# Fitting a nanobody to an acylphosphatase

The target, an acylphosphatase from Radiobacillus: MISQHIVVHGKVQGVGFRATAQLKAKSYGLNGWVKNTNDGNVEMVVEGPEEDVEAFKSVIMEGLNPFAKVSKLEVIDQLEVSRFDDFQIKY

The starting binder, a nanobody: QVQLVESGGGLVQAGGSLRLSCAASGYTSSIEMTGWFRQAPGKEREGVAAMFNTIDLTLYADSVKGRFTISRDKGKNTVYLQMDSLKPEDTATYYCAAEDAVGGTPLSYQWGQGTQVTVSS

In silico complex, binder last:
Amino acid sequence: MISQHIVVHGKVQGVGFRATAQLKAKSYGLNGWVKNTNDGNVEMVVEGPEEDVEAFKSVIMEGLNPFAKVSKLEVIDQLEVSRFDDFQIKY
Amino acid sequence: QVQLVESGGGLVQAGGSLRLSCAASGYTSSIEMTGWFRQAPGKEREGVAAMFNTIDLTLYADSVKGRFTISRDKGKNTVYLQMDSLKPEDTATYYCAAEDAVGGTPLSYQWGQGTQVTVSS
């Protein structure tokens, strides 16, 4: 189990990114949250088995949906596992 | 496996309208996203519109917002693209695509054969 705080850069706001991220995270059995940042990016906390977290990050880089364009995914912190029980969109 | 068949393409004058249809058959119960893509000669294929099955979300490319509408016929497994106020720049082959999002599967699309839309000035 790992928990990572990440920032996703690119054309990621106003393109359904948070909703599709939540959908994909749930399909991987991952927990945490996703939120828009004021500077036009998306930040999230993703918690789960390491291999599933890494697979999810790869899907983000390939594109969660055809309207989002990810230029960079940045891991800004490795967190202590908080044992989230869902994956929520925060505002 | 799902099979997708597009129809409704053709030649139309600028400012006109067309309605594309995408009929899905086969094993459709796991489809999460159905959408329309287009490709003009010498350009990369781009997303035009998409709708999702389990979440209330529709998405449009910026270039078509306000002119195109994606919709679904619940009883026929058919997705439509209503294209109004057509411009020559909309000339392309239009493809229907479906994505199965069950489990941790990487993104993979099933594609139709495409239908040509030509908008004359």
């Amino acid at each position: 189990m790992i928990s990572q705080h990440i920032v996703v850069h690119g054309k990621v706001q106003g393109v359904g990114f948070r909703a599709t991220a939540q959908l994909k995270a749930k399909s991987y059995g991952l927990n945490g949250w996703v939120k828009n940042t004021n500077d036009g990016n998306v930040e999230m906390v993703v918690e789960g088995p390491e291999e599933d977290v890494e697979a999810f990050k790869s899907v983000i880089m390939e594109g969660l949906n055809p309207f989002a364009k990810v230029s960079k995914l940045e891991v800004i912190d490795q967190l202590e596992v908080s044992r989230f029980d869902d994956f929520q969109i925060k505002y | 496996q799902v099979q997708l068949v597009e129809s409704g393409g053709g030649l139309v004058q600028a400012g006109g309208s067309l309605r594309l249809s995408c009929a899905a058959s086969g094993y459709t119960s796991s489809i999460e996203m159905t959408g329309w893509f287009r490709q003009a000669p010498g350009k990369e294929r781009e997303g035009v519109a998409a709708m999702f099955n389990t979440i209330d979300l529709t998405l449009y490319a910026d270039s078509v917002k306000g002119r195109f509408t994606i919709s679904r016929d619940k009883g026929k497994n058919t997705v439509y693209l209503q294209m109004d106020s057509l411009k020559p720049e909309d000339t392309a082959t239009y493809y229907c695509a479906a994505e199965d999002a069950v489990g941790g599967t990487p993104l993979s699309y099933q594609w139709g054969q495409g239908t040509q839309v030509t908008v004359s000035s």

The site spans the target's helix residues Ala19, Thr20, Leu23, Lys24, Ser27, Val59 and Glu62, strand residue Lys11, and loop residues Val15, Gly16 and Gly63 through Phe67. Numbering is sequential along each chain, with no antibody scheme. All structures and binding outcomes here are computed, not measured.

## Step 1: L57F

The binder's Leu57, in CDR2, rests against target Gly16. Which is predicted to bind more strongly, L57F or the starting design? The starting design, by far. The variant has no reliable pose, perhaps because a ring cannot fit so close to the target's backbone.

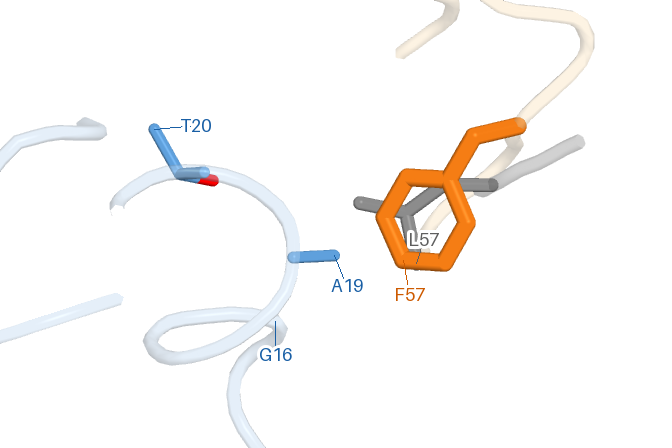
L57F near target Gly16, Ala19 and Thr20, with the old side chain gray, the new one orange and target residues blue. These views use one predicted model apiece and draw its polar contacts as dashes; the text counts only contacts that most of the models share.

## Step 2: L107S

In CDR3, Leu107 grazes target Gly63 and Leu64. Say we introduce L107S: gain, loss or no real change? A predicted gain, making this the working design. Ser107 brushes target Glu62, and binder Thr105 now packs there, though Gly104 loses its backbone hydrogen bond to target Tyr28. Shedding an underused hydrophobic side chain may let the loop resettle.

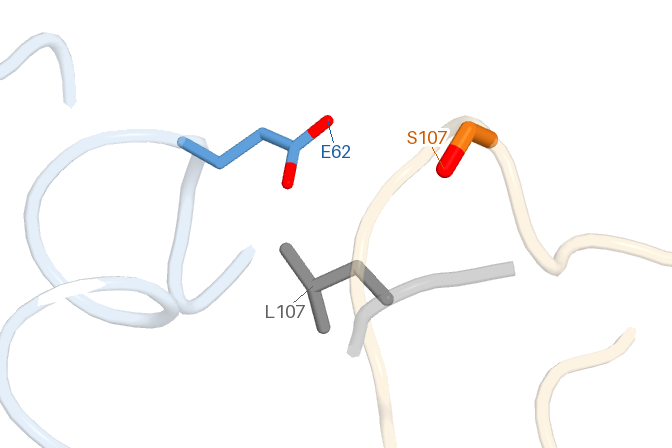
L107S beside target Glu62, with the old binder laid onto the new pose.

## Step 3: F52L

CDR2's Phe52 lies against target Thr20. Does F52L hold on as well? No, its predicted grip is far weaker. Leucine still reaches Thr20, but binder Ile55 loses target Leu23. A broad ring probably supports packing along this helix.

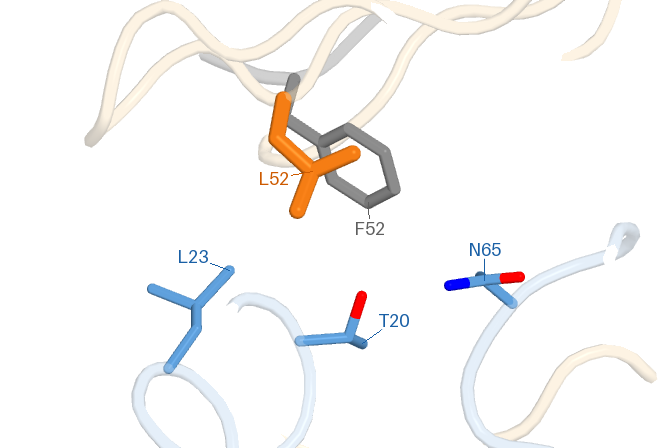
F52L with target Thr20, Leu23 and Asn65.

## Step 4: T105S

CDR3's Thr105 packs against target Val59 and Glu62. Is T105S expected to increase affinity? No real change is expected, so threonine stays. Serine only skims Glu62, suggesting that the lost methyl group contributes little.

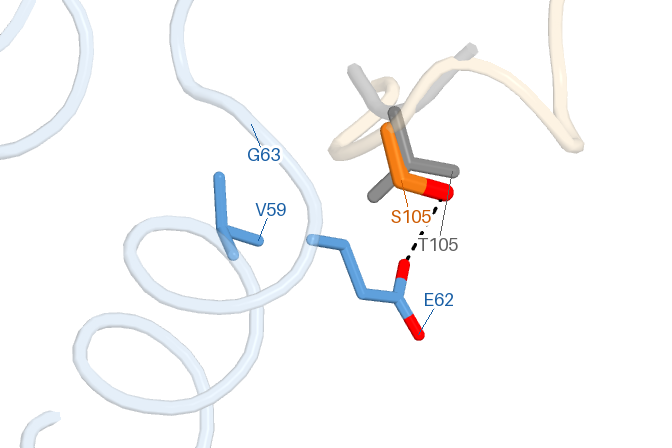
T105S with target Val59, Glu62 and Gly63.

## Step 5: P106Y

Next along the binder, Pro106 leans on target Glu62. Would P106Y beat the working design? Probably not; it is predicted to fall short. Tyrosine makes only glancing contact with target Tyr28, Val59 and Glu62, apparently finding no pocket for its bulk.

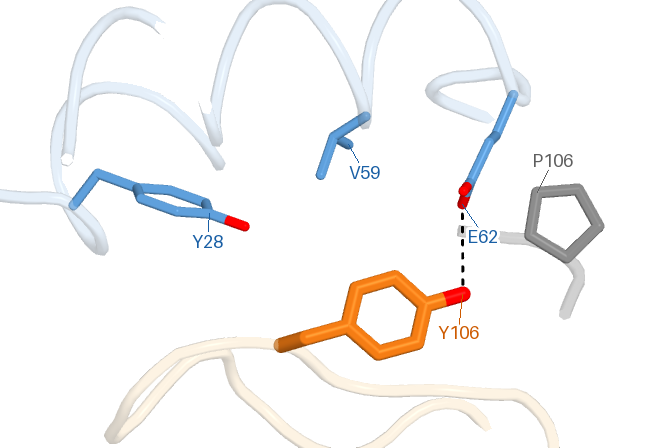
P106Y near target Tyr28, Val59 and Glu62, with the old binder laid onto the new pose.

## Step 6: A50S

CDR2's Ala50 now just reaches target Phe67. True or false: A50S strengthens binding? False; predicted binding is essentially unchanged, and alanine stays. Serine lightly touches target Pro66 and Phe67, whose nonpolar rings presumably offer a hydroxyl little.

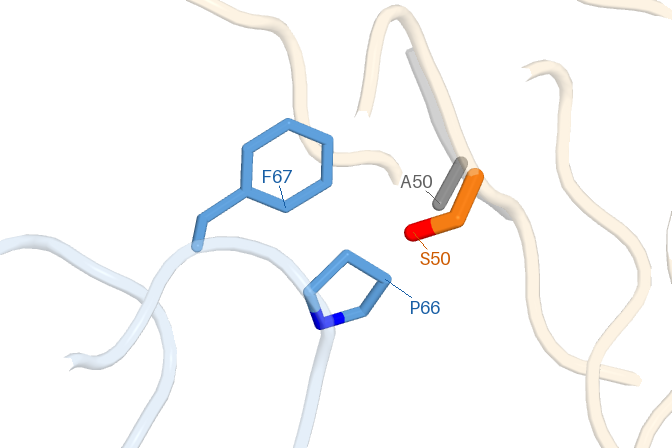
A50S beside target Pro66 and Phe67.

## Step 7: I55L, L59R, P106F, Y109V

In CDR2, Ile55 contacts target Ala19 and Leu23, and Leu59 contacts target Asn65 and Phe67. In CDR3, Pro106 meets target Glu62 and Tyr109 grazes target Pro66. Which ranks higher in predicted binding, this variant or the working design? The working design, by a wide margin. No dependable pose emerges. Arginine's charge may suit the Phe67 patch poorly, but no mutation can be singled out.

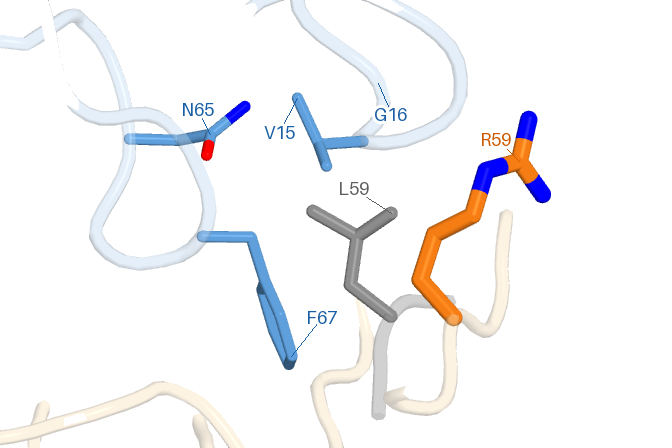
L59R with target Val15, Gly16, Asn65 and Phe67.

## Step 8: L59I

The binder's Leu59 spans target Asn65 and Phe67. Suppose we make L59I: does binding rise, fall or hold? It is predicted to fall. Isoleucine keeps only Phe67, while binder Met33 loses target Pro66 and binder Pro106 loses target Glu62. Branching nearer the backbone probably spoils the fit.

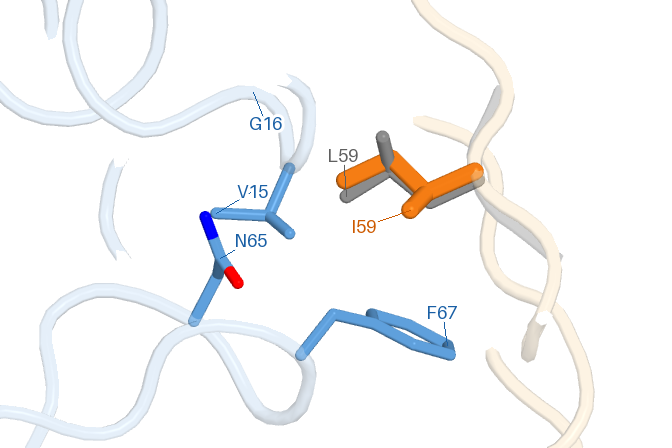
L59I with target Val15, Gly16, Asn65 and Phe67.

## Step 9: N53A, E99R, A101I, P106S

CDR2's Asn53 has no lasting target contact. In CDR3, Glu99 forms a salt bridge with target Lys24, Ala101 brushes target Ser27, and Pro106 rests on target Glu62. Does the variant hold on as well? Yes, and even better in the prediction, so all four mutations enter the working design.

Arg99 hydrogen-bonds to the backbone of target Leu64, and Ile101 grazes target Lys24 and Ser27. Ala53 and Ser106 make no steady contact. Binder Glu32 gives up packing on target Leu23 and takes over the Lys24 salt bridge. Adding a hydrogen bond while keeping a bridge may explain the gain, though credit belongs to the set.

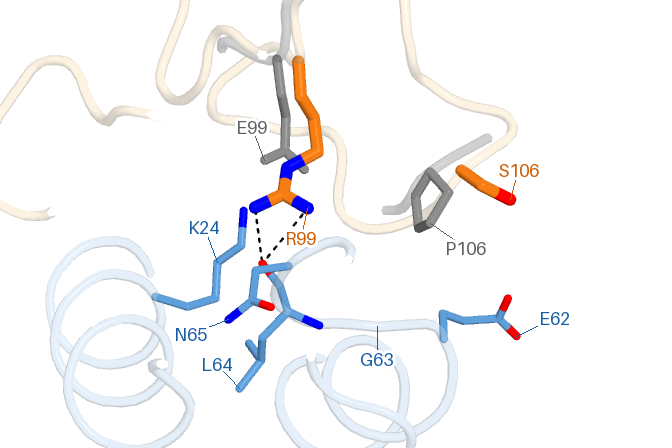
E99R and P106S with target Lys24 and Glu62 through Asn65.

## Step 10: E32T

CDR1's Glu32 now pairs with target Lys24. Should E32T raise affinity? No; a decrease is expected. Thr32 has no steady partner, and binder Arg99 loses its hydrogen bond. Binder Ile101 and Val102 gain packing on target Leu23, and Val102 a backbone hydrogen bond to target Ser27, but these seemingly cannot make up for the losses.

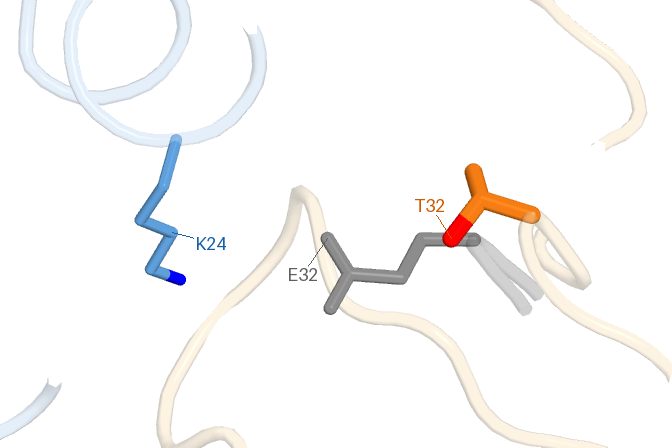
E32T beside target Lys24.

## Step 11: L59V, G103A, G104S, T105I

Binder Leu59 sits on target Asn65 and Phe67. In CDR3, Gly103 has no steady contact, Gly104 skims target Val59, and Thr105 skims target Glu62. If built, would this variant beat the working design? Probably not; its predicted binding falls far short.

Ala103 gains a backbone hydrogen bond to target Lys24, Ser104 brushes target Tyr28, and Ile105 brushes target Val59 and Glu62. Binder Val59 keeps only Phe67, as isoleucine did. That may contribute, as may replacing two flexible glycines.

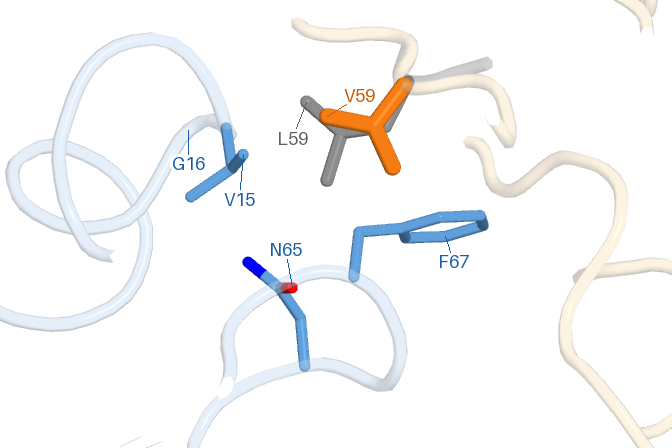
L59V with target Val15, Gly16, Asn65 and Phe67.

## Step 12: A50L, T54D, I101V, G104S

These binder positions all make light contact: Ala50 with target Phe67, Thr54 with target Leu23, Ile101 with target Lys24 and Ser27, and Gly104 with target Val59. True or false: the set improves binding? False; predicted binding is much weaker.

Val101 and Ser104 keep the same faint contacts, and Asp54 loses touch. Leu50 packs on target Pro66 and Phe67, while binder Met33 loses Pro66. Crowding is one possible cause, untested on its own.

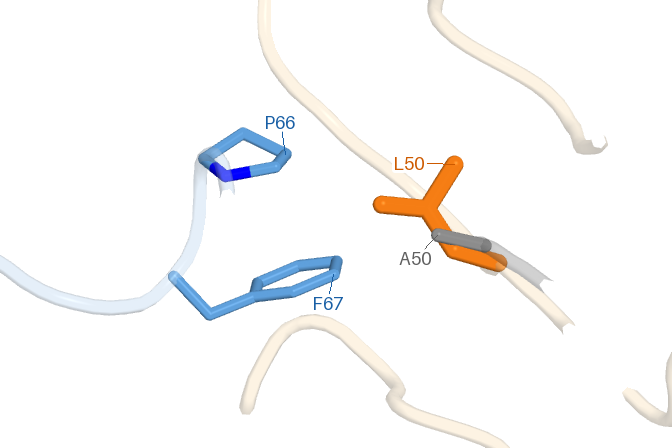
A50L beside target Pro66 and Phe67.

## Step 13: T54A

CDR2's Thr54 just brushes target Leu23. Which is predicted to bind more strongly, T54A or the working design? The variant, which becomes the working design. Ala54 makes no steady contact, but binder Ala50, Phe52 and Leu59 gain packing on target Pro66, Asn65 and Gly16, respectively. A smaller side chain may let CDR2 sit closer.

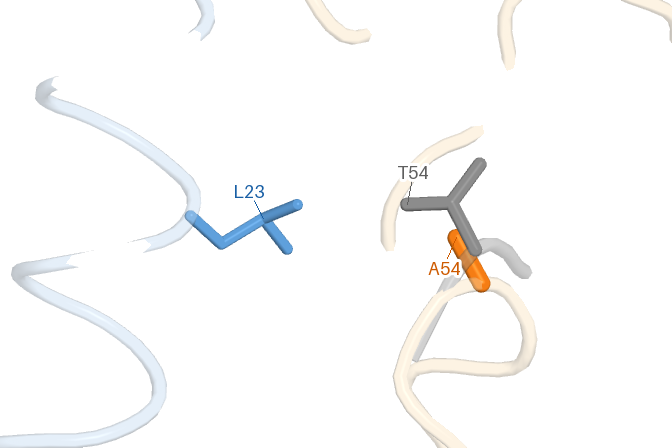
T54A near target Leu23.

## Step 14: F52Y

Binder Phe52 now covers target Thr20, Leu23 and Asn65. Say we introduce F52Y: gain, loss or neither? Neither, in the prediction, so phenylalanine stays. Tyrosine keeps Thr20 and Leu23 but drops Asn65. Binder Ala50 gains target Phe67, and binder Met33 loses target Pro66. Given leucine's result, the ring appears to be what matters.

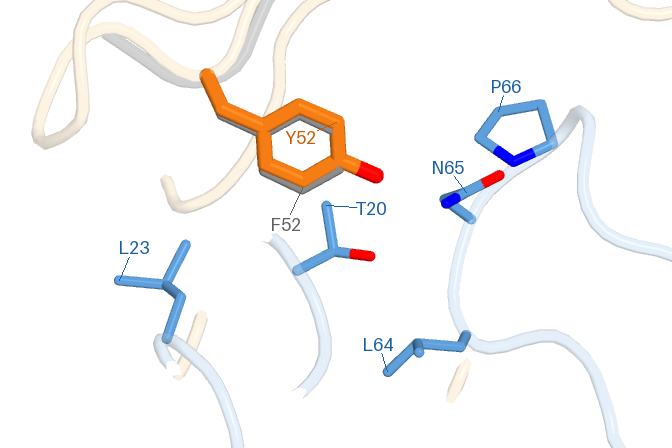
F52Y with target Thr20, Leu23 and Leu64 through Pro66.

## Step 15: L57F, L59S, I101L, S106G

Binder Leu57 grazes target Ala19 and Thr20, and Leu59 packs on target Gly16, Asn65 and Phe67. In CDR3, Ile101 makes a backbone hydrogen bond to target Lys24, and Ser106 brushes target Glu62. Does the variant hold on as well? No, it is modelled as far weaker, with no trustworthy pose. L57F did this alone earlier and may suffice here, though the others could contribute.

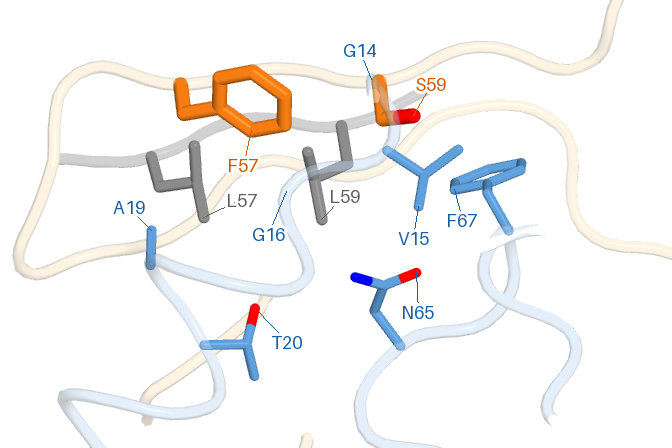
L59S and L57F with target Gly16, Ala19, Thr20, Asn65 and Phe67.

## Step 16: T105S

In the current working design, Thr105 packs against target Glu62. Is T105S expected to raise affinity in this setting? No change is expected, and threonine stays. Serine has no lasting contact, again suggesting that this packing is dispensable.

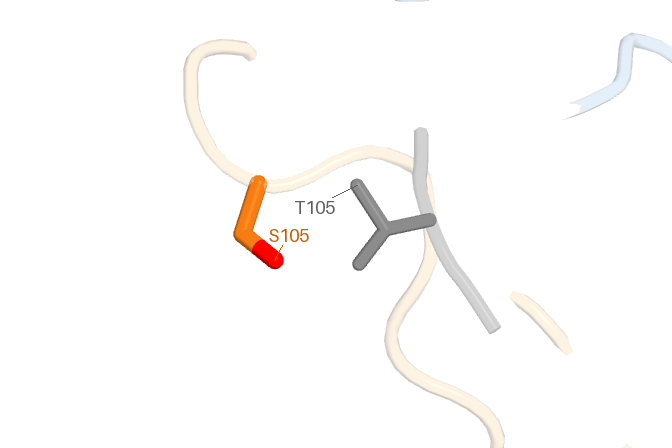
T105S, with the old binder laid onto the new pose and no target residue close enough to draw.

## Step 17: A53L, D100L, I101A, G104L

CDR2's Ala53 has no steady contact. In CDR3, Asp100 grazes target Lys24, Ile101 makes a backbone hydrogen bond to it, and Gly104 skims target Lys24, Val59, Glu62 and Gly63. Would this variant outdo the working design? Probably not; it is predicted to bind less well.

Leu53 and Leu100 find no steady partner, and Ala101 merely brushes Lys24. Leu104 packs on target Tyr28, and binder Ser107 gains a backbone hydrogen bond to target Glu62. Looser contact with Lys24 may outweigh these gains, but the mutations cannot be separated.

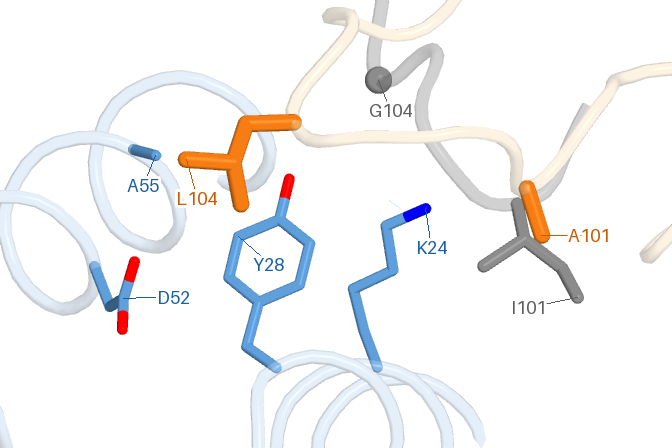
G104L and I101A with target Lys24, Tyr28, Asp52 and Ala55, the old binder laid onto the new pose.

## What this target wants

The best design comes from step 13 and carries N53A, T54A, E99R, A101I, P106S and L107S. It is predicted to bind far better than the start, with a confidently modelled interface.

Its sequence: QVQLVESGGGLVQAGGSLRLSCAASGYTSSIEMTGWFRQAPGKEREGVAAMFAAIDLTLYADSVKGRFTISRDKGKNTVYLQMDSLKPEDTATYYCAARDIVGGTSSSYQWGQGTQVTVSS

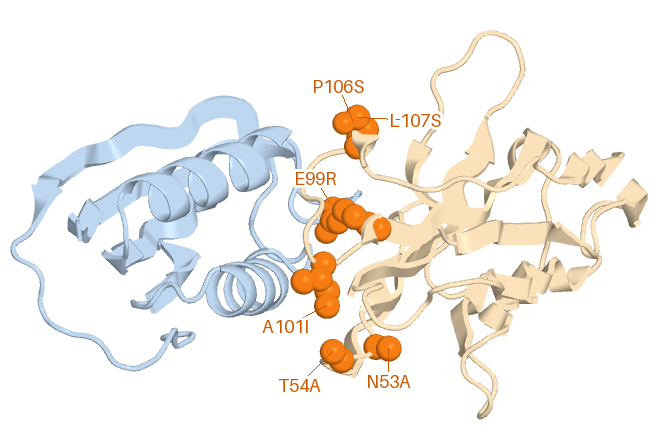
The final complex, with the target pale blue, the binder pale orange and side chains that differ from the start as orange spheres.

The predictions favor a closely fitted, largely hydrophobic CDR2. That means an aromatic ring at binder position 52 over target Thr20 and Leu23, and leucine at 59 across target Gly16, Asn65 and Phe67. Binder Ile55 covers target Ala19 and Leu23, while binder Met33, Phe37, Ala50 and Ala61 meet target Pro66 and Phe67. Small residues suit binder positions 50, 54 and 107.

Around this core, the favored design pairs binder Glu32 with target Lys24, and binder Asp62 with target Lys11. Binder Arg99 hydrogen-bonds to the backbone of target Gly63 and Leu64 despite the like charge of nearby Lys24, which accepts or donates a backbone hydrogen bond with binder Ile101. Binder position 105 tolerates threonine or serine.

The predictions disfavor phenylalanine at binder position 57, tyrosine at 106, losing the ring at 52 or the acid at 32, and replacing Leu59, even with its isomer.